# An antibody Fv at the surface of a DUF6950 domain-containing protein

The starting design was an antibody Fv, a pair of heavy-chain and light-chain variable domains, modelled against strands and loops of a DUF6950 domain-containing protein.

Target sequence: MSGRFHPAVERARARWRSEPFAWGAADCIISVCDYLLDRTGIDPAAPWRGSYCTPEGAEAICLRHGAALGLMRHGMARAGFVPGEPVPGAAVVVDMFGHEITGIFLGGRQTMLRLEGRGLVDWPAPVLEAWPCA

Starting design: VH: QVQLVQSGAEVKKPGASVKVSCKGSGYSIDFSATHWVRQAPGQRLEWIGEIPPILNFTRYNQKFKGRVTLTVDISASTAYMELSSLRSEDTAVYYCARQAGFETGLDIWGQGTLVTVSS VL: DVVMTQSPLSLPVTPGEPASISCRSSQSLLYSRVYNYFNWYLQKPGQSPQLLIYGASNRFSGVPDRFSGSGSGTDFTLKISRVEAEDVGVYYCMQNFGGTGTFGQGTKVEIK

Computed backbone of the complex, before any changes:
């Protein structure tokens, strides 16, 4: 269905498929910010990168900003990324059954996600906010 | 054809447990959330909990704290609700229902399972 | 917990006439300015509940055009433009915002 992805998207997919999920190093938020750093040279997670290594630590950071969406808004705004339409390769926050998950929009209503215990998952979820970063 | 088929009626004594099954067909149970809802005679619908297997997370109504367990057997396409330490107040029809992900509400419901708790 | 309050709880109707049911949430159900985690269900006598409206205003597939939902945030309305005999039953609003679900008390609609 989808055409070829941007090279940075392909690199992220390869990593999410082959490397394990880890809170603080390779969770959904850090993994999307790694993709943005790879693609743009700018790290939206700079304010909190390395500050946690547990799910409880991740929750605490998110709660300071209300939720995962609030944390992403904070990091993206400080990094100079502007919200916009969800185009292929955009960083996004999606809803999965009431949970805010960060991902990379693929087009065709699909988002790639990095989930604990599942790794790389392509999921048709509502986009709560998007940053077309390219 | 999407449908949910529940196990048959159960009669239990106070203090026992019940496990109701909910077999889904025509869709991927792994990529949906299964909700459980009950209705005591003459009463409103009451939400028990939900399990979206892909998220490795289960949510429960606090009223049932410690008494309810939701599980999914993905290979059998079957969700389960187990309610322990049964009381006469737990007499109700128990429903399973599907949430198909994006904004759909509970679009497919099982036929209901009557659980009667009496001495 | 989010409290859902329906009004009225009993609604006798005459076939062919309009009907309206209100539901109020103790918290806003509008998520991230995108959509409302709010649904309407009908339980006909002796049947399982069935979805009528999702996301406050979206008619579920196969639901007749006479049903419409409106509202946002905390106040929601279900309207039936011309009630038919098959519309009898109990109407429930429901929220599933924030990881818990809550139903309203139900509105019993019956022919008079």
């Amino acid at each position: 269905m989808s055409g070829r992805f941007h090279p940075a998207v392909e690199r992220a997919r390869a990593r999410w498929r082959s490397e394990p999920f880890a809170w603080g190093a390779a969770d959904c938020i850090i993994s999307v910010c790694d993709y943005l750093l790879d693609r743009t040279g700018i790290d939206p997670a700079a304010p909190w990168r390395g500050s946690y290594c547990t799910p409880e630590g991740a929750e605490a950071i998110c709660l300071r900003h209300g939720a995962a969406l609030g944390l992403m808004r904070h990091g993206m705004a400080r990094a100079g990324f502007v919200p916009g339409e969800p185009v292929p390769g955009a960083a996004v926050v999606v809803d999965m059954f009431g949970h805010e998950i960060t991902g990379i929009f693929l087009g065709g209503r699909q988002t790639m996600l990095r989930l604990e215990g599942r790794g790389l998952v392509d999921w048709p979820a509502p986009v709560l906010e998007a940053w077309p970063c390219a | 054809q999407v449908q949910l088929v529940q196990s048959g009626a159960e009669v239990k004594k106070p203090g026992a447990s019940v496990k109701v099954s909910c077999k889904g067909s025509g869709y991927s149970i792994d990529f949906s959330a299964t909700h459980w809802v009950r209705q005591a005679p003459g009463q409103r619908l009451e939400w028990i909990g939900e399990i979206p297997p892909i998220l490795n997370f289960t949510r429960y109504n606090q009223k049932f704290k410690g008494r309810v367990t939701l599980t999914v057997d993905i290979s059998a396409s079957t969700a389960y609700m187990e309610l322990s330490s049964l009381r006469s107040e737990d007499t109700a029809v128990y429903y399973c229902a599907r949430q198909a992900g994006f904004e759909t509400g509970l679009d497919i419901w099982g036929q209901g399972t009557l659980v009667t708790v009496s001495s | 917990d989010v409290v859902m309050t329906q009004s009225p709880l009993s609604l006798p109707v005459t076939p062919g006439e309009p009907a309206s049911i209100s539901c109020r949430s103790s918290q806003s159900l509008l998520y991230s300015r995108v959509y409302n985690y709010f649904n309407w269900y009908l339980q006909k006598p002796g049947q399982s509940p069935q979805l009528l409206i999702y996301g406050a205003s979206n008619r579920f597939s196969g639901v007749p055009d006479r049903f419409s939902g409106s509202g946002s945030g905390t106040d929601f309305t279900l309207k039936i433009s011309r009630v038919e005999a098959e519309d009898v039953g109990v109407y429930y609003c429901m929220q599933n915002f924030g990881g818990t679900g809550t139903f309203g008390q139900g509105t019993k609609v019956e022919i008079k």

All structures and outcomes here were computed predictions, and none was checked by experiment. Residues are numbered sequentially along each chain, not by an antibody convention.

The heavy chain surrounded Phe97, in a loop of the target, with Ala33, Pro52, Leu55 and Gln99. Nearby, heavy-chain Ile54 lay against target Met96, Leu115, Arg118 and Trp123, and heavy-chain Asp30 formed a salt bridge with that arginine. Heavy-chain Phe102 and light-chain Tyr35 met target Pro126, while light-chain Tyr31 and Tyr37 hydrogen-bonded to target Glu100 and Asp95, respectively.

## Target Trp123, the Phe97 loop and the light-chain flank

Heavy-chain Phe31→Arg, in CDR-H1, scored above the starting design. The phenylalanine had rested against target Trp123. Arginine kept that contact and added a hydrogen bond to the backbone of target Asp122. Its long side chain can lie along an aromatic ring while its tip donates hydrogen bonds, which probably explains the gain. This mutant became the baseline, the best design so far and the one on which further edits were made.

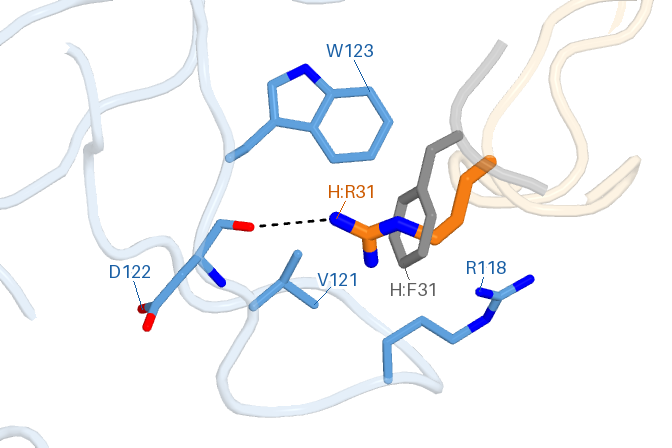
Heavy-chain Phe31→Arg, with the old side chain in gray, the new one in orange, and target Arg118, Val121, Asp122 and Trp123 in blue. In every panel, a dashed line is a polar contact in that particular model; the description keeps to bonds found in a majority of the models.

Light-chain Gly98→Ser, in CDR-L3, left predicted binding essentially unchanged. The glycine had only grazed the target's own Gly98, and serine found no lasting partner for its hydroxyl. The edit was not kept.

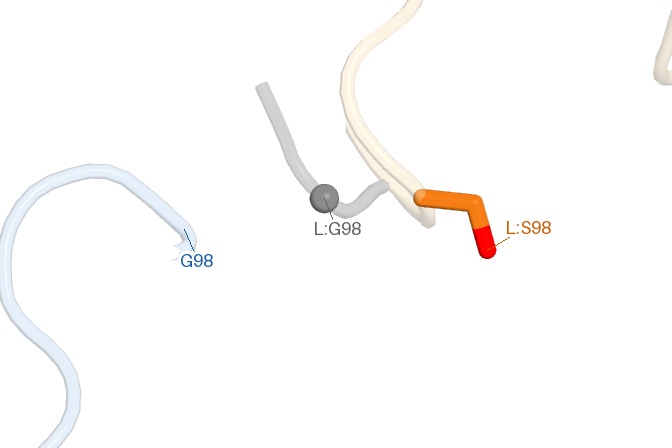
Light-chain Gly98→Ser beside target Gly98.

Heavy-chain Arg59→Asn, in CDR-H2, scored about level with the baseline. Arginine had hydrogen-bonded to the backbone of target Phe97 and Gly98, and had both bonded to and leaned on target His99. The shorter asparagine retained only the bond to Phe97. Meanwhile heavy-chain Leu55 gained contact with target Leu115, and heavy-chain Ile54 lost target Met96. Arginine's extra reach seemed dispensable, although it stayed in the baseline.

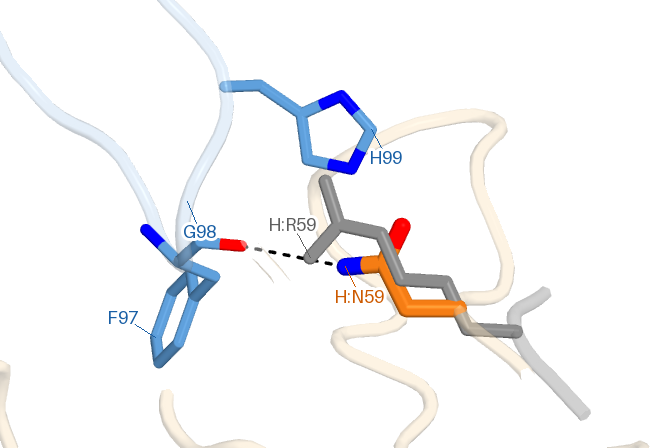
Heavy-chain Arg59→Asn with target Phe97, Gly98 and His99.

Heavy-chain Ala33→Met, in CDR-H1, greatly reduced predicted binding. Alanine's methyl group had sat directly against target Phe97, and with methionine there the Fv could not be placed reliably on the target. The longer side chain may have taken space that the target's ring needed, but no trustworthy contacts were available to show this.

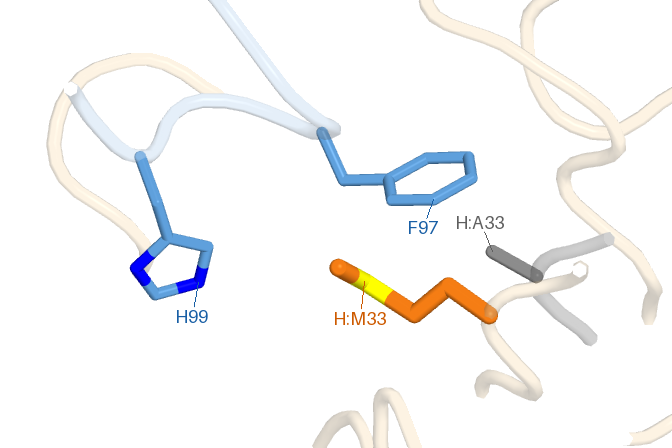
Heavy-chain Ala33→Met with target Phe97 and His99.

With light-chain Tyr31→Val, in CDR-L1, predicted binding hardly moved. Tyrosine had touched target Asp95, Glu100 and Leu128 and hydrogen-bonded to the glutamate, whereas valine merely brushed Leu128. Light-chain Ser32 gained a hydrogen bond to the backbone of target Val127, and heavy-chain Leu55 reached target Leu115. These may have offset the loss, or the tyrosine may have contributed less than its contacts suggested. The baseline kept tyrosine.

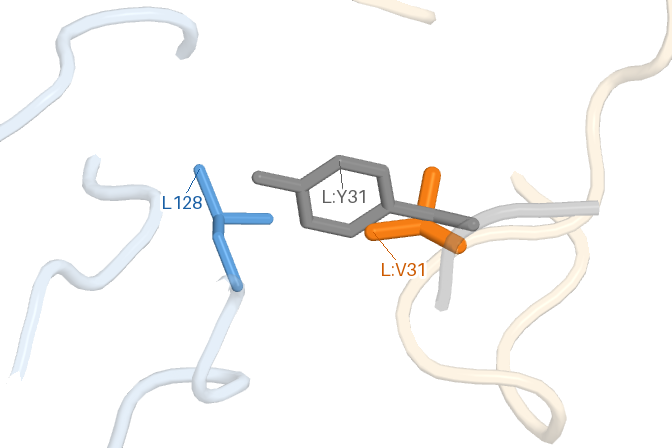
Light-chain Tyr31→Val near target Leu128, with the old binder superimposed on the new pose.

The heavy-chain Arg31→Gln mutant roughly matched the baseline and was not adopted. Glutamine still lay against target Trp123 but lacked the bond to the Asp122 backbone. Elsewhere, heavy-chain Glu50 gained a hydrogen bond to target His99, heavy-chain Ile54 picked up target Phe97, and heavy-chain Leu55 exchanged that ring for target Leu115. This qualified the earlier explanation: either these shifts replaced the Asp122 bond, or the position simply suited a flexible polar side chain better than phenylalanine.

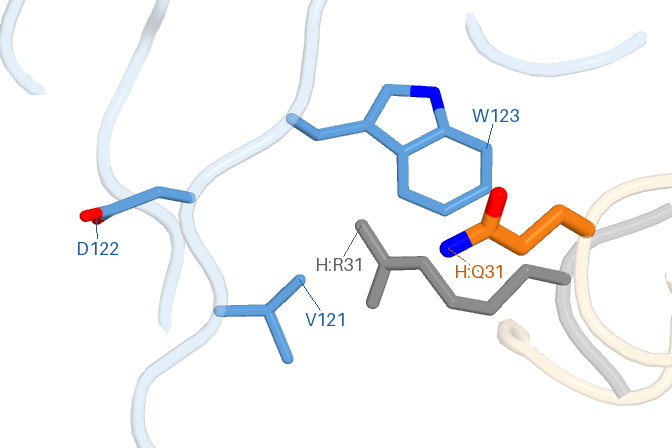
Heavy-chain Arg31→Gln with target Val121, Asp122 and Trp123.

## The heavy chain around target Met96 and Phe97

Heavy-chain Ala33→Trp scored far below the baseline. A bulky indole replaced the methyl group that had met target Phe97, and no dependable arrangement of the complex emerged. Since flexible methionine and rigid tryptophan fared alike, size was the likeliest problem. Being hydrophobic is of little use if a side chain does not fit.

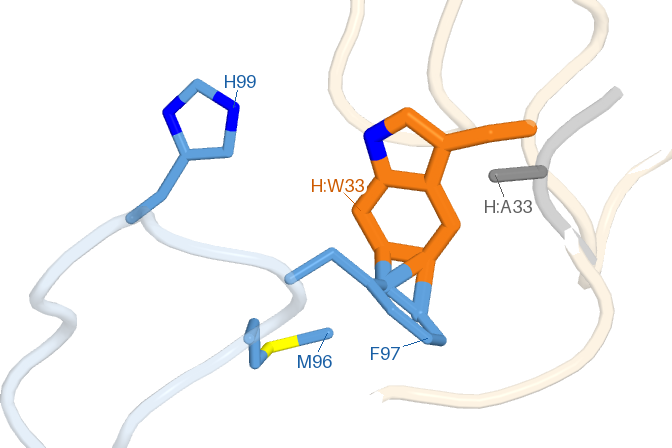
Heavy-chain Ala33→Trp with target Met96, Phe97 and His99.

Heavy-chain Pro52→Ile, in CDR-H2, improved predicted binding and joined heavy-chain Arg31 in the baseline. Both proline and isoleucine contacted target Phe97, but in the mutant heavy-chain Leu55 also met target Leu115, and light-chain Tyr37 settled against target Gly98. The branched side chain may have fitted the ring more closely, or removing proline's backbone constraint may have let the loop adjust. The contacts did not distinguish these explanations.

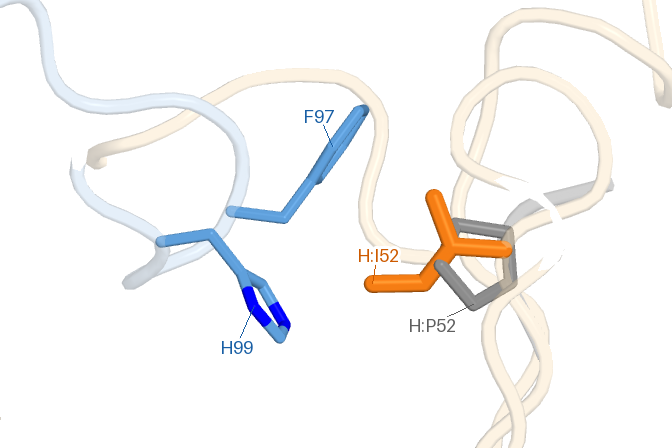
Heavy-chain Pro52→Ile with target Phe97 and His99.

Predicted binding fell sharply with heavy-chain Ile54→Tyr, in the same loop. Isoleucine had nestled against target Met96, Arg118 and Trp123, whereas the tyrosine mutant's position on the target was uncertain. Methionine, tryptophan and the hydrocarbon stem of arginine can form a largely nonpolar surface, and a long ring ending in a hydroxyl plausibly fitted it poorly.

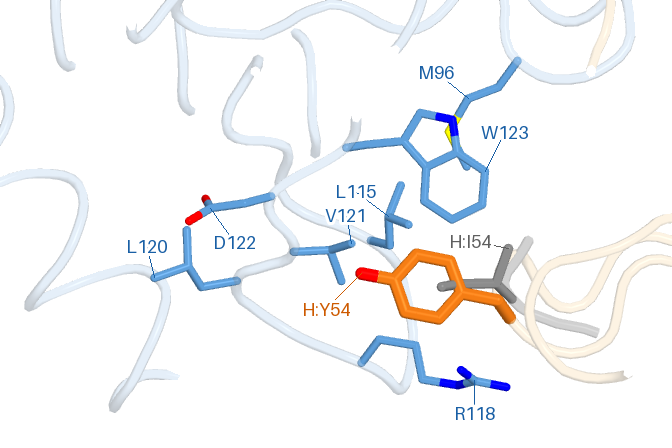
Heavy-chain Ile54→Tyr, superimposed on the earlier design's pose, with target residues including Met96, Leu115, Arg118 and Trp123.

Heavy-chain Ile52→Tyr put the design far below the baseline. Where isoleucine had supported target Phe97, tyrosine yielded no reliable model of the complex. Proline had been accommodated here and isoleucine preferred, so the space beside the target's ring appeared to suit a moderate aliphatic side chain and to be too tight for tyrosine.

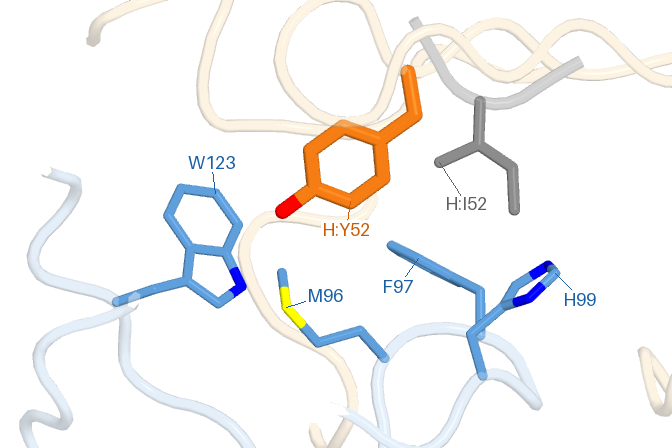
Heavy-chain Ile52→Tyr with target Met96, Phe97, His99 and Trp123.

## CDR-H3 and the target stretch from Asp95 to Phe97

Heavy-chain Phe102→Thr scored far above the baseline and was carried forward. Phenylalanine had lain against target Asp95 and Pro126. Threonine preserved both contacts and added hydrogen bonds to the backbone of target Asp95 and Phe97. A phenyl ring offers exposed backbone groups no good partner, while a hydroxyl can both donate and accept. The new bonds, perhaps helped by the smaller size, were the likely source of the gain. Light-chain Tyr31 also came into contact with target Asp95.

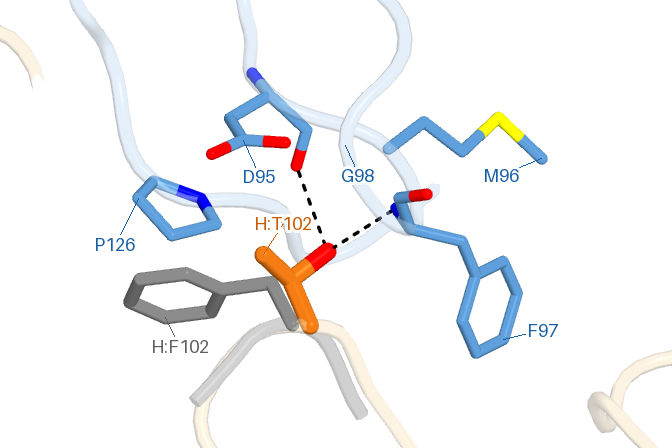
Heavy-chain Phe102→Thr with target Asp95, Met96, Phe97, Gly98 and Pro126.

Next door, heavy-chain Gly101→Ser made no appreciable difference to predicted binding. Glycine and serine each had only glancing contact with target Phe97. There seemed to be room for a small side chain but little for it to do, and glycine stayed.

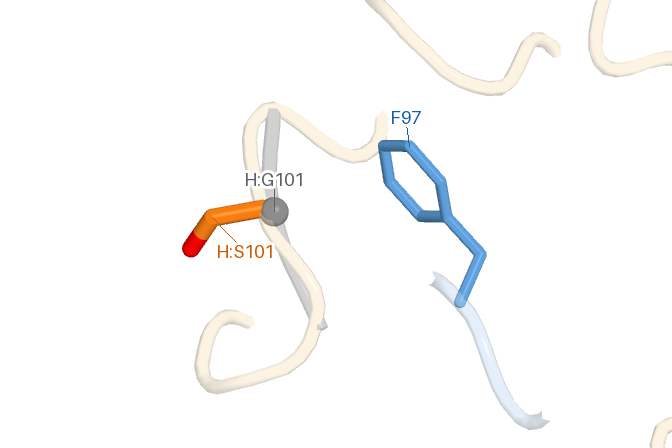
Heavy-chain Gly101→Ser near target Phe97.

## The binder loops around target Trp123, His99 and Asp95

Heavy-chain Ser32→Trp, in CDR-H1, reduced predicted binding by a wide margin. Serine had scarcely reached target Phe97, while tryptophan lay against target Trp123, and light-chain Val34 gained contact with target Leu128. These added contacts did not explain the loss. One possibility was that the large ring strained the loop carrying heavy-chain Arg31 and Ala33.

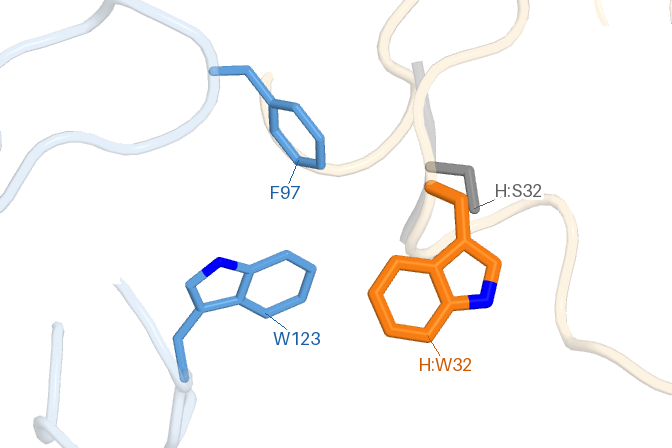
Heavy-chain Ser32→Trp with target Phe97 and Trp123.

Heavy-chain Phe57→Ser, in CDR-H2, scored on a par with the baseline. The ring's packing against target His99 gave way to a hydrogen bond from serine, and heavy-chain Arg59 gained both packing and a hydrogen bond with the same histidine. Histidine is aromatic as well as polar, so one kind of contact apparently substituted for the other. Phenylalanine was retained.

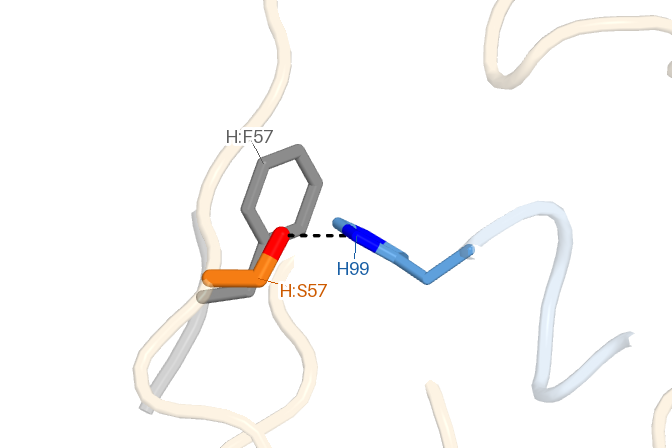
Heavy-chain Phe57→Ser beside target His99.

Predicted binding held steady with light-chain Gly98→Gln, and the baseline stood. Neither residue made a persistent contact with the target. Together with the serine mutant, this suggested that the position lay outside the working part of the interface.

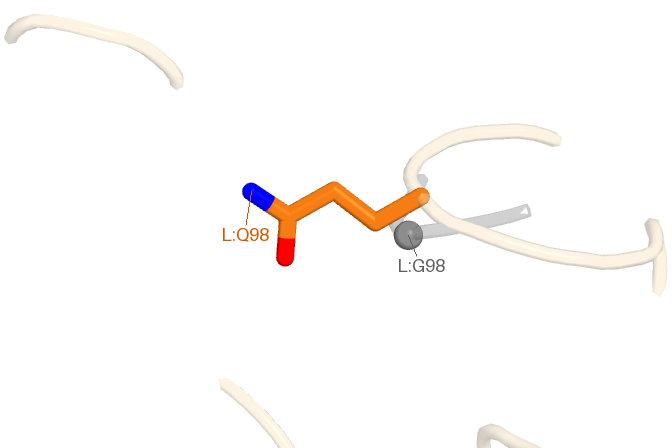
Light-chain Gly98→Gln, with no target residue near enough to be drawn.

The heavy-chain Ile54→Arg mutant scored far below the baseline. Arginine kept isoleucine's contact with target Trp123 but lost Met96 and Arg118. Heavy-chain Arg59 gained a hydrogen bond to target His99, and light-chain Tyr37 replaced light-chain Tyr31 in packing against target Asp95. A positive charge near target Arg118 may have been unfavorable, but neutral tyrosine had also fared badly, so the loss of a compact nonpolar fit better accounted for both mutants.

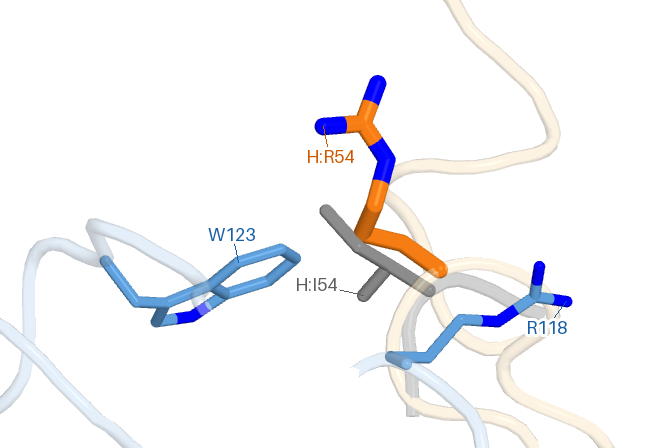
Heavy-chain Ile54→Arg with target Arg118 and Trp123, the old binder superimposed on the new pose.

Light-chain Tyr37→Lys, in CDR-L1, left predicted binding about where it was and was not kept. Tyrosine's hydrogen bond to target Asp95 became a salt bridge, and light-chain Val34 gained contact with target Leu128. Pairing charges means stripping water from them and restraining a flexible lysine, costs that may have cancelled the added attraction.

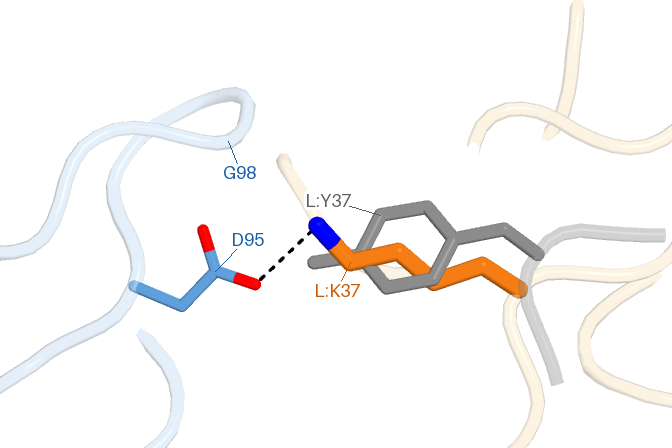
Light-chain Tyr37→Lys with target Asp95 and Gly98.

## The interface as a whole

The best design of the series carried heavy-chain Phe31→Arg + Pro52→Ile + Phe102→Thr, with the light chain unaltered. It scored far above the starting design, and its interface was predicted with confidence.

Final design: VH: QVQLVQSGAEVKKPGASVKVSCKGSGYSIDRSATHWVRQAPGQRLEWIGEIIPILNFTRYNQKFKGRVTLTVDISASTAYMELSSLRSEDTAVYYCARQAGTETGLDIWGQGTLVTVSS VL: DVVMTQSPLSLPVTPGEPASISCRSSQSLLYSRVYNYFNWYLQKPGQSPQLLIYGASNRFSGVPDRFSGSGSGTDFTLKISRVEAEDVGVYYCMQNFGGTGTFGQGTKVEIK

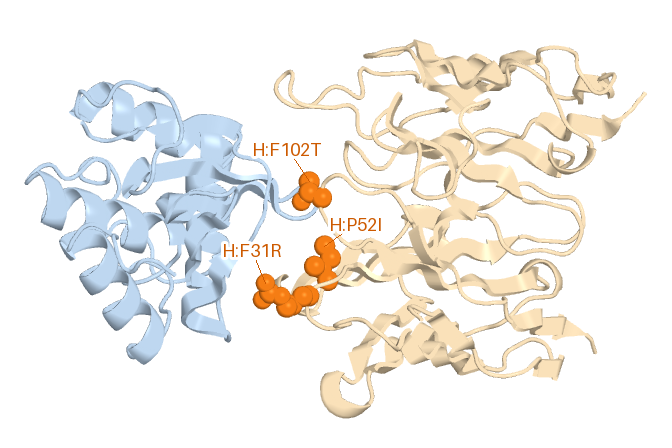
The whole final complex, with the target in pale blue, the binder in pale orange and the side chains that differ from the start as orange spheres.

For this target, the predictions favored a close nonpolar fit around its Met96 and Phe97. That meant a very small side chain at heavy-chain position 33 and a medium, branched one at heavy-chain positions 52 and 54, where isoleucine did best among those tried. Beside this core they favored polar residues: above all a small hydrogen-bonding one, heavy-chain Thr102, at the backbone of target Asp95 and Phe97, and a flexible arginine or glutamine at heavy-chain position 31 against target Trp123.

Heavy-chain positions 57, 59 and 101 and light-chain positions 31, 37 and 98 tolerated the edits tried without benefiting from them, and target Asp95 accepted either a neutral or a positively charged partner. What the predictions disfavored was added bulk at heavy-chain positions 32, 33, 52 and 54, whether aromatic, aliphatic or charged, close to target Phe97 and Trp123.